Shaping a minibinder for the Rex repressor

The target was Rex, a bacterial transcriptional repressor that senses the cell's redox state. The site took in two helical stretches of its surface, one rich in leucine and methionine, along with neighboring strands and a polar loop.

The target sequence: METSSEKKKIPHMTITRLAQYLNCLSLLPREHYKEISSKELAAKIGLKPTVIRQDFHHFGGFGQAGYRYKVPNLIDGLERILGLDQKQNVIIVGVGHLGQALANYRNFEKLGLRLVGLFDINPRLIGITIRDVRVRDIDEIPGVVERDNVAIGIITTPAEAAQSTANLLAHAGVKGIWNFSPVNVAGPAGVIIQNEHLSVGMMTLSYMLKQSHPPEAQG

The starting binder, a helical protein of 68 residues: QERLELFRKLLDLIKKNGFDLDDDDDFRRFLAKANERFPDYDDDAIQYMELFIAFFYDNGLLDDLLRR

Structure prediction before any mutation:
């Protein structure tokens, strides 16, 4: 049964949608989009304008009646709501191919996330530099987290190492864990865990590729 | 649909250039080439599909796709 604080609680899906809005707005060409309506933003994302206005209402709105918004002000407001107005240092644990691809992912830097450390246990990877960040031994994580005030740890290890890596990151003092391994991880109270579902997308692509063009049939 | 087409183009790039993804240097060269080669695609879309290439590789599913 709903509590009396229903309208004061922010639904998880609203937070997820706010991230989608910010991502969309950040990619707009500034010369064409000094302002945007909820109708225009809805069309770009595939939502109804009423959903966008309701989401913005949770935070007091961003314009008169929620109709037109100055894009820089909307971006600034969304960044504050999502906590992105504070630049956050991030590390990646696991420098296999997924970790290397993520280390090159420019969207983190656009959102004010600064990659300050890469870590692995494999001596063949330790010492390699990716985008000016040197891969270090996993034993160095606590020192780097303390020294660089690391807020977020990203997990790109194989499944069997994912939970122990989450435990290590939590013990080292990170505030959040962004897990890209194929299994979910858990953490202690006070550490925010976001488990990504790349495995779902992979299975979907694998199915679609096999249905469309079997390798043997193509040649 | 658009993601499937881009994913196939990334697979073709690996095959045509002969990148050996077991070689970390070649994998990094693949990433650099992919980010350069497809100017008509949104950069985020390219990089998102690169995450899936890496994820397929890590799960042992990429070799079958590349053998063609």
């Amino acid at each position: 049964m709903e509590t009396s604080s229903e309208k004061k609680k922010i639904p998880h899906m609203t937070i997820t949608r706010l991230a989608q809005y910010l991502n969309c707005l950040s990619l707009l060409p500034r010369e064409h989009y000094k302002e945007i309506s909820s109708k225009e933003l809805a069309a770009k994302i595939g939502l109804k304008p009423t959903v966008i206005r309701q989401d913005f209402h949770h935070f007091g709105g961003f314009g008169q009646a929620g109709y037109r918004y100055k894009v820089p002000n909307l971006i600034d407001g969304l960044e504050r709501i999502l906590g992105l107005d504070q630049k956050q240092n991030v590390i990646i644990v696991g420098v296999g191919h997924l970790g290397q691809a993520l280390a090159n992912y420019r969207n983190f830097e656009k959102l004010g996330l600064r990659l300050v450390g890469l870590f692995d246990i494999n001596p063949r990877l330790i010492g390699i530099t990716i985008r000016d960040v040197r891969v270090r031994d996993i034993d160095e994580i606590p020192g780097v987290v303390e020294r660089d005030n690391v807020a977020i740890g990203i997990i790109t290890t194989p499944a069997e190492a994912a939970q122990s890596t989450a435990n290590l990151l939590a013990h080292a003092g990170v505030k959040g864990i962004w897990n890209f391994s194929p299994v979910n991880v858990a953490g202690p109270a006070g550490v925010i865990i976001q488990n990504e579902h790349l495995s779902v997308g992979m299975m979907t692509l694998s199915y679609m590729l096999k249905q469309s063009h079997p390798p043997e049939a193509q040649g | 649909q658009e993601r499937l087409e881009l994913f196939r183009k990334l697979l073709d790039l690996i095959k045509k250039n002969g990148f050996d993804l077991d070689d970390d240097d070649d994998f990094r060269r693949f990433l650099a080439k992919a980010n350069e080669r497809f100017p008509d695609y949104d950069d985020d879309a390219i990089q998102y599909m690169e995450l899936f290439i890496a994820f397929f590789y890590d799960n042992g599913l990429l070799d079958d796709l590349l053998r063609r």

All structures and outcomes here were computed, so they are predictions of binding rather than measurements. Each design was made from the best one so far, the working design, and compared with it. Every change was to the binder, and residues numbered 97 or higher belong to the target.

The first design combined D43E and M49I in the binder's third helix, where neither original residue had steady contact with Rex. The pair was predicted to impair binding and was dropped. The new binder could not be placed on the target with confidence, so there were no reliable contacts to explain why.

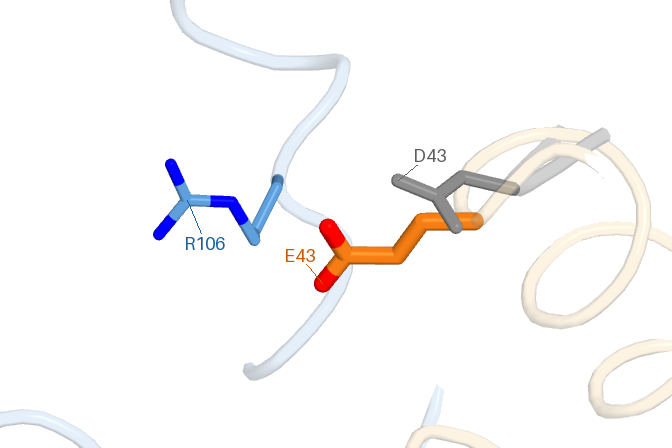
D43E near target R106, with the old side chain in gray, the new one in orange and target residues in blue. Throughout, dashed lines are the polar contacts of just the one model drawn; the discussion ignores those that don't recur across predictions.

Q47L and F52Y came next, in the same helix. Q47 had hydrogen bonded to the backbone of N104 and R106 and leaned on Y105, while F52 lay against L198, G201, M202 and L205. The modelled interaction got stronger, and this became the working design. L47 gave up the hydrogen bonds but nestled against L102 and Y105, and Y52 kept the old ring's partners except M202. Leucine plausibly suited that greasy spot better than an amide, though either change could have driven the gain.

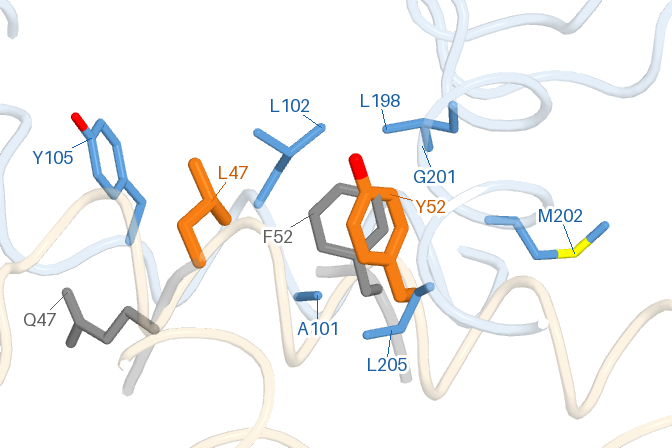
F52Y and Q47L with target L102, Y105, L198, G201, M202 and L205.

L51V shortened a side chain that rested among L98, L102, F180 and L198, and L61P replaced a fourth-helix residue touching M202. Predicted affinity decreased, so both leucines stayed. V51 no longer reached F180, and P61 had no lasting contact. A less well filled hydrophobic patch could account for this, as could proline's tendency to disrupt helices.

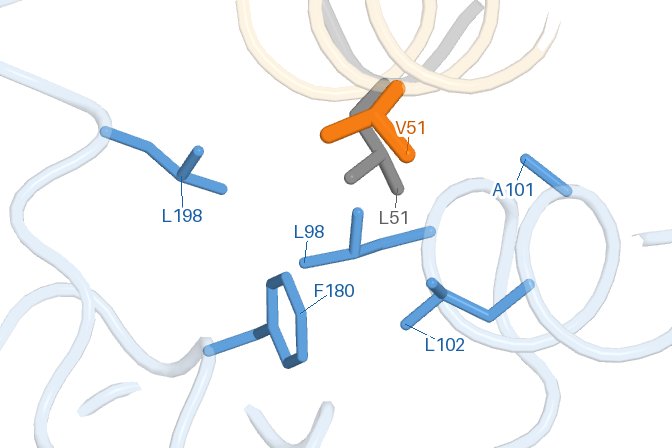
L51V among target L98, A101, L102, F180 and L198.

The next design paired R8K with E50L. R8, in the first helix, touched L209 and hydrogen bonded to S212, while E50 only grazed A101. Together the changes were expected to help, and both were kept. K8 did the same jobs as the arginine, L50 still only grazed A101, and Y52 picked up M202. The contacts explained little, though removing a charge beside a nonpolar surface may have been favorable.

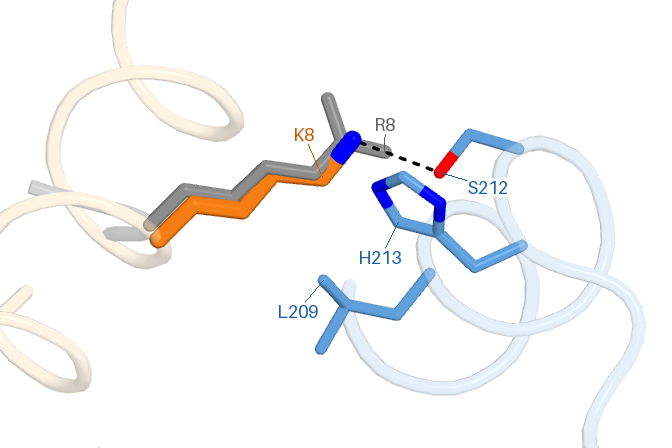
R8K beside target L209, S212 and H213.

Y48V and A54H were then tried together. Y48 hydrogen bonded to E196 and lay on L198, and little A54 sat against H97 and L98. The modelled interaction got weaker, and the design was set aside. V48 lost touch with Rex. H54 added a hydrogen bond to H97, but binder D58 lost its own bond to that residue and L51 slipped off L102, perhaps because the larger histidine crowded the interface.

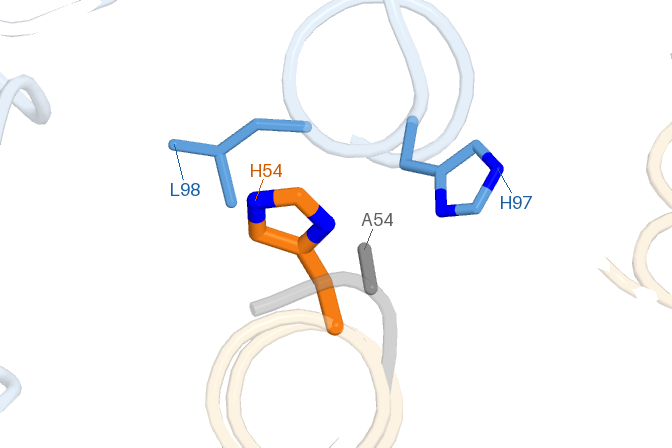
A54H against target H97 and L98.

Another design replaced the same tyrosine through Y48Q and added Y57F, at a ring that rested on H97. Predicted affinity was about the same, so the working design stood. F57 still met H97, suggesting that the hydroxyl was dispensable. Q48 made no steady contact, which hinted that losing the bond to E196 was not enough to explain the previous result.

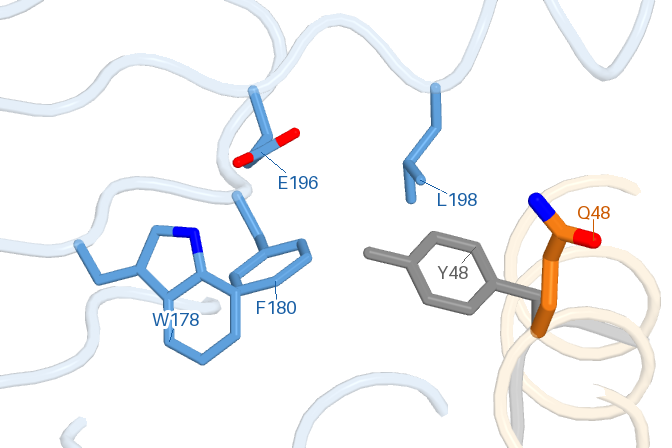
Y48Q near target W178, F180, E196 and L198.

L47F and L50F put aromatic rings where one leucine touched L102 and Y105 and the other brushed A101. This was expected to hurt, and neither was kept. F47 held the same partners and F50 settled against A101 and N104, but binder L31 lost A101, Y48 lost its bond to E196 and Y52 lost L198. The added bulk probably nudged the binder out of its fit.

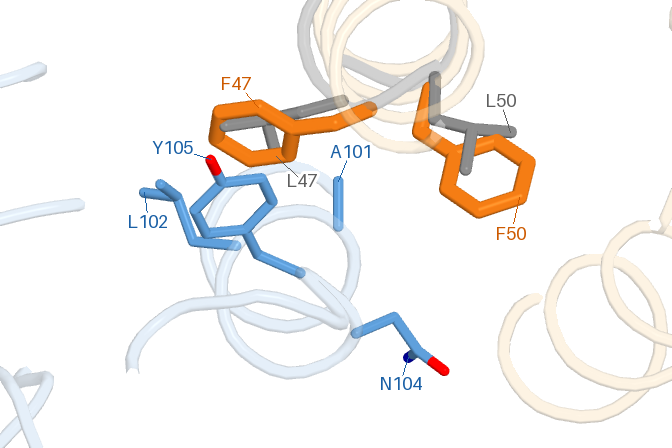
L47F and L50F with target A101, L102, N104 and Y105.

Y48K again removed the tyrosine's contacts with E196 and L198, this time alongside L65F, at a fourth-helix leucine that scarcely reached L209. The modelled interaction was essentially unchanged, and the pair was not adopted. F65 made fuller contact with L209, while K48 formed no lasting salt bridge with E196. An opposite charge nearby did not guarantee a pairing.

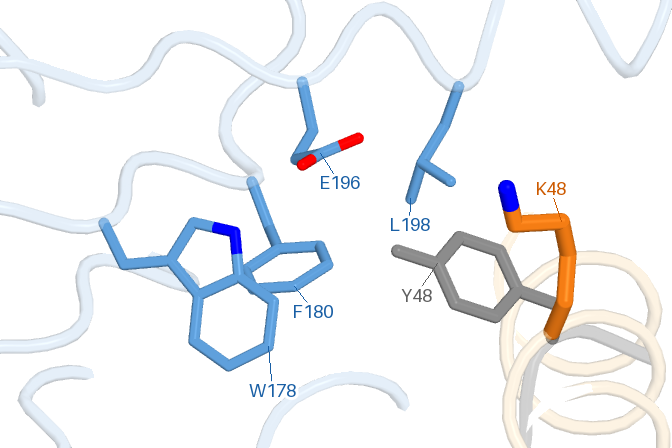
Y48K near target W178, F180, E196 and L198.

A32E and D43N followed. A32, in the second helix, had no steady partner, while D43 by now lay against R106 and N107 and formed salt bridges with R106 and K110. The changes were predicted to improve binding and entered the working design. N43 traded the salt bridges for a hydrogen bond to N107, binder D44 gained contacts with Y105 and N107, and E32 just brushed R106. Exposed salt bridges are often worth little, so a closer hydrogen-bonded fit to this loop may have counted for more.

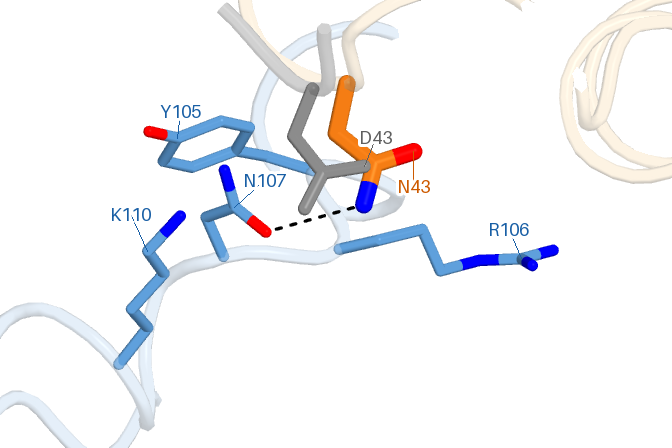
D43N with target Y105, R106, N107 and K110.

D42N altered a loop residue that hardly touched N107, and Y52E replaced the ring lying across L198, G201, M202 and L205. Predicted affinity decreased, and both were discarded. N42 had no steady contact, and E52 retained only G201. The glutamate was the likelier cause, since it put a charge on a hydrophobic surface that a broad ring had covered.

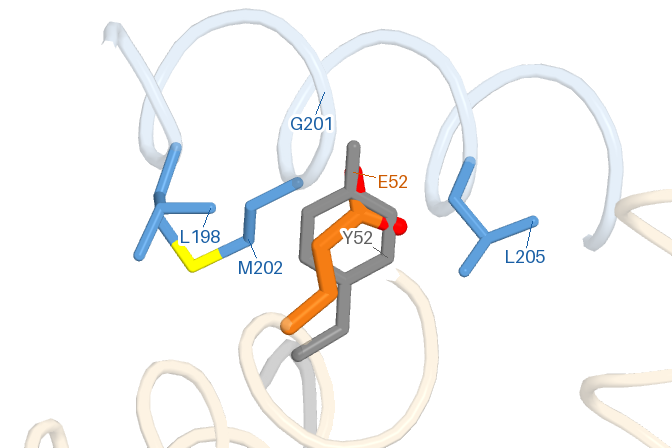
Y52E over target L198, G201, M202 and L205.

The next pair was D24N and F56Y. D24 formed a salt bridge with R124, and F56 rested on M202. They were expected neither to help nor to hurt, and the working design stayed as it was. N24 only skimmed Q100, R124 and L125, while Y56 kept M202 and added a hydrogen bond to S206. Either both effects were small or they cancelled.

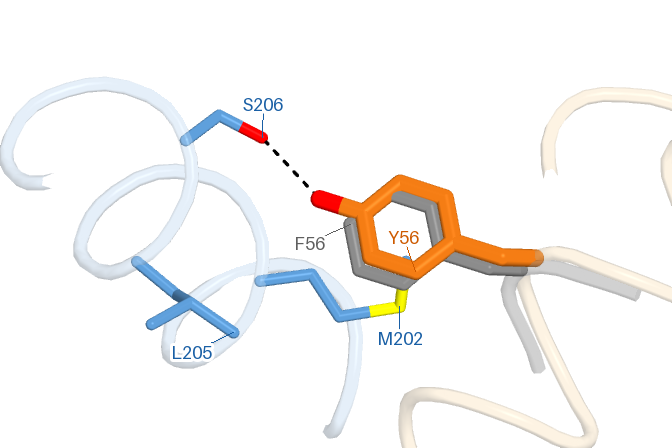
F56Y beside target M202, L205 and S206.

L31V changed a second-helix residue seated on Q100 and A101, and D44L changed one that hydrogen bonded to Y105 and N107. The modelled interaction got much weaker, and the design was dropped. V31 touched N104 instead of its old partners, and L44 lay against Y105 without the hydrogen bonds. Valine was probably too short for the seat, and leucine could not satisfy the loop's polar groups, though their shares of the loss were unknown.

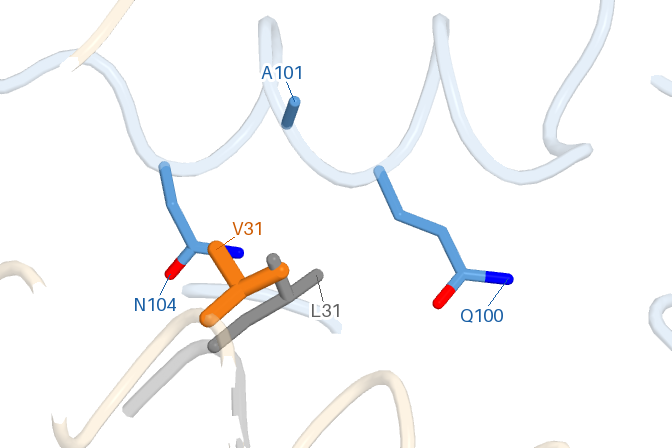
L31V near target Q100, A101 and N104.

D24K reversed the charge that paired with R124, and Y57F again took the hydroxyl off the ring touching H97. Predicted affinity held about level, so neither was carried forward. K24 merely grazed L125 and I128, and F57 stayed on H97. With both replacements of D24 tolerated, its salt bridge seemed to contribute little.

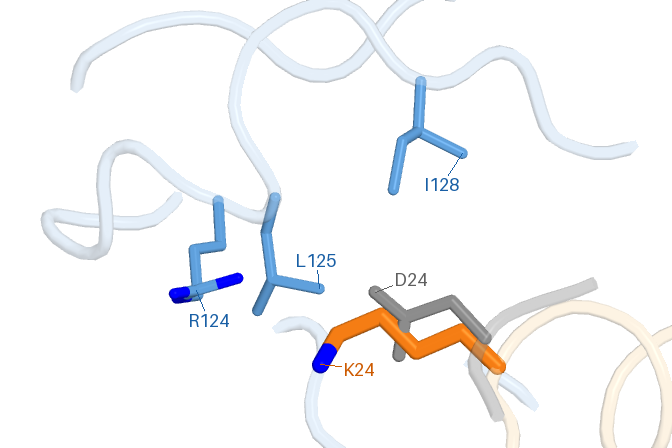
D24K near target R124, L125 and I128.

F27Y and K33E both fell in the second helix, where F27 lay against H97 and Q100 and K33 had no steady contact. Predicted affinity increased, making this the new working design. Y27 preserved the ring's contacts and added a hydrogen bond to the backbone of H97. That bond was the likelier source of the gain, although E33, still out of contact, could have acted through overall charge.

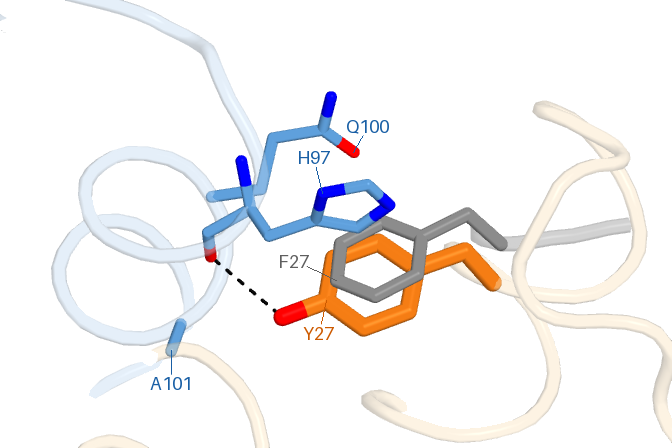
F27Y with target H97, Q100 and A101.

E36H changed a residue at the fringe of R106, while L47Q restored the original glutamine in place of the leucine touching L102 and Y105. The combination was predicted to impair binding severely and was rejected. H36 remained on the fringe, but Q47 lost L102, and binder N43 and D44 lost contacts with N107 and Y105, respectively. Together with the earlier gain from the design containing Q47L, this suggested that leucine anchored the helix beside the loop.

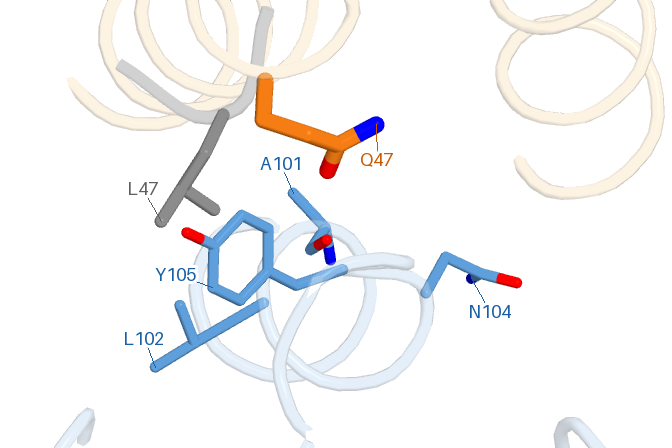
L47Q with target A101, L102, N104 and Y105.

L31Q and N35M replaced the leucine on Q100 and A101 and an asparagine touching R106. Predicted affinity decreased sharply, and both were left behind. Q31 kept its neighbors and hydrogen bonded to the backbone of H97, and M35 spread across N104, Y105 and R106. However, binder L21 and Y27 both lost their hydrogen bonds to H97, so the new contacts may have come at the cost of a better arrangement.

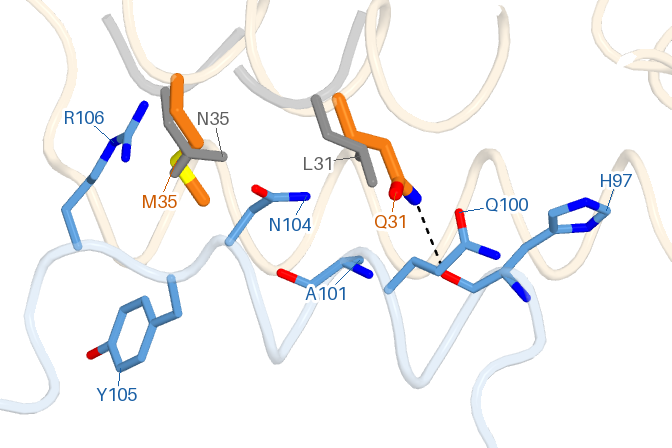
L31Q and N35M with target H97, Q100, A101, N104, Y105 and R106.

D22S changed a loop residue with no steady partner, and F55A removed a ring that touched M202. The modelled interaction got stronger, and both were kept. A55 still reached M202, S22 stayed clear of Rex, and binder M49 gained L205, while Y52 lost M202 and D58 lost its bond to H97. The smaller side chain may have let the helix settle differently, but the contacts gave no clear explanation.

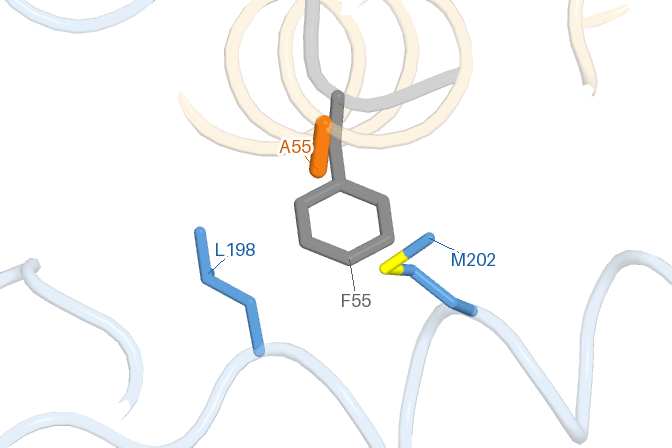
F55A beside target L198 and M202.

That design was the best overall, with a confidently modelled interface and binding predicted to be far stronger than at the start. It carried R8K, D22S, F27Y, A32E, K33E, D43N, Q47L, E50L, F52Y and F55A.

Its sequence: QERLELFKKLLDLIKKNGFDLSDDDDYRRFLEEANERFPDYDNDAILYMLLYIAAFYDNGLLDDLLRR

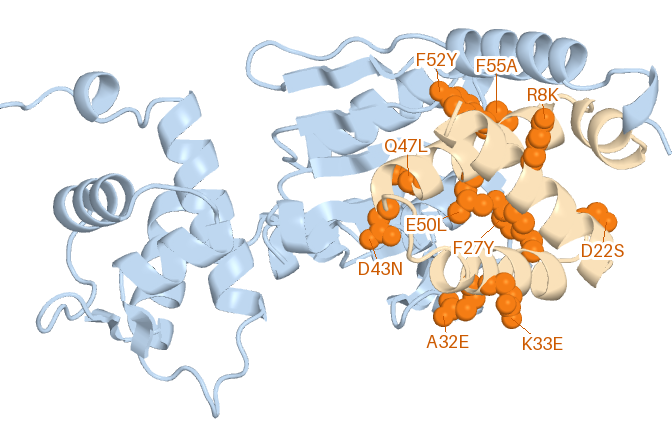
The final complex, with the target in pale blue, the binder in pale orange and side chains that differ from the start as orange spheres.

Because the changes came in pairs, lessons about single positions remained inferences. The predictions favored a hydrophobic face on the binder's third helix: leucine at 47 against L102 and Y105, leucine at 51 among L98, L102, F180 and L198, and an aromatic ring at 52 over L198, G201 and L205. Alanine sufficed at 54 and 55. In the second helix, they favored leucine at 31 on Q100 and A101 and tyrosine at 27, reaching the backbone of H97. The target's loop from Y105 to N107 suited hydrogen-bonding partners such as N43 and D44, while binder L4, F7 and K8 covered L209.

Positions 24 and 57 looked tolerant, as did 48 toward glutamine or lysine. The predictions argued against shortening the leucines at 31 and 51, putting polar side chains at 31 or 47, a charge at 52 or leucine at 44, adding bulk at 47, 50 or 54, and placing proline in the fourth helix.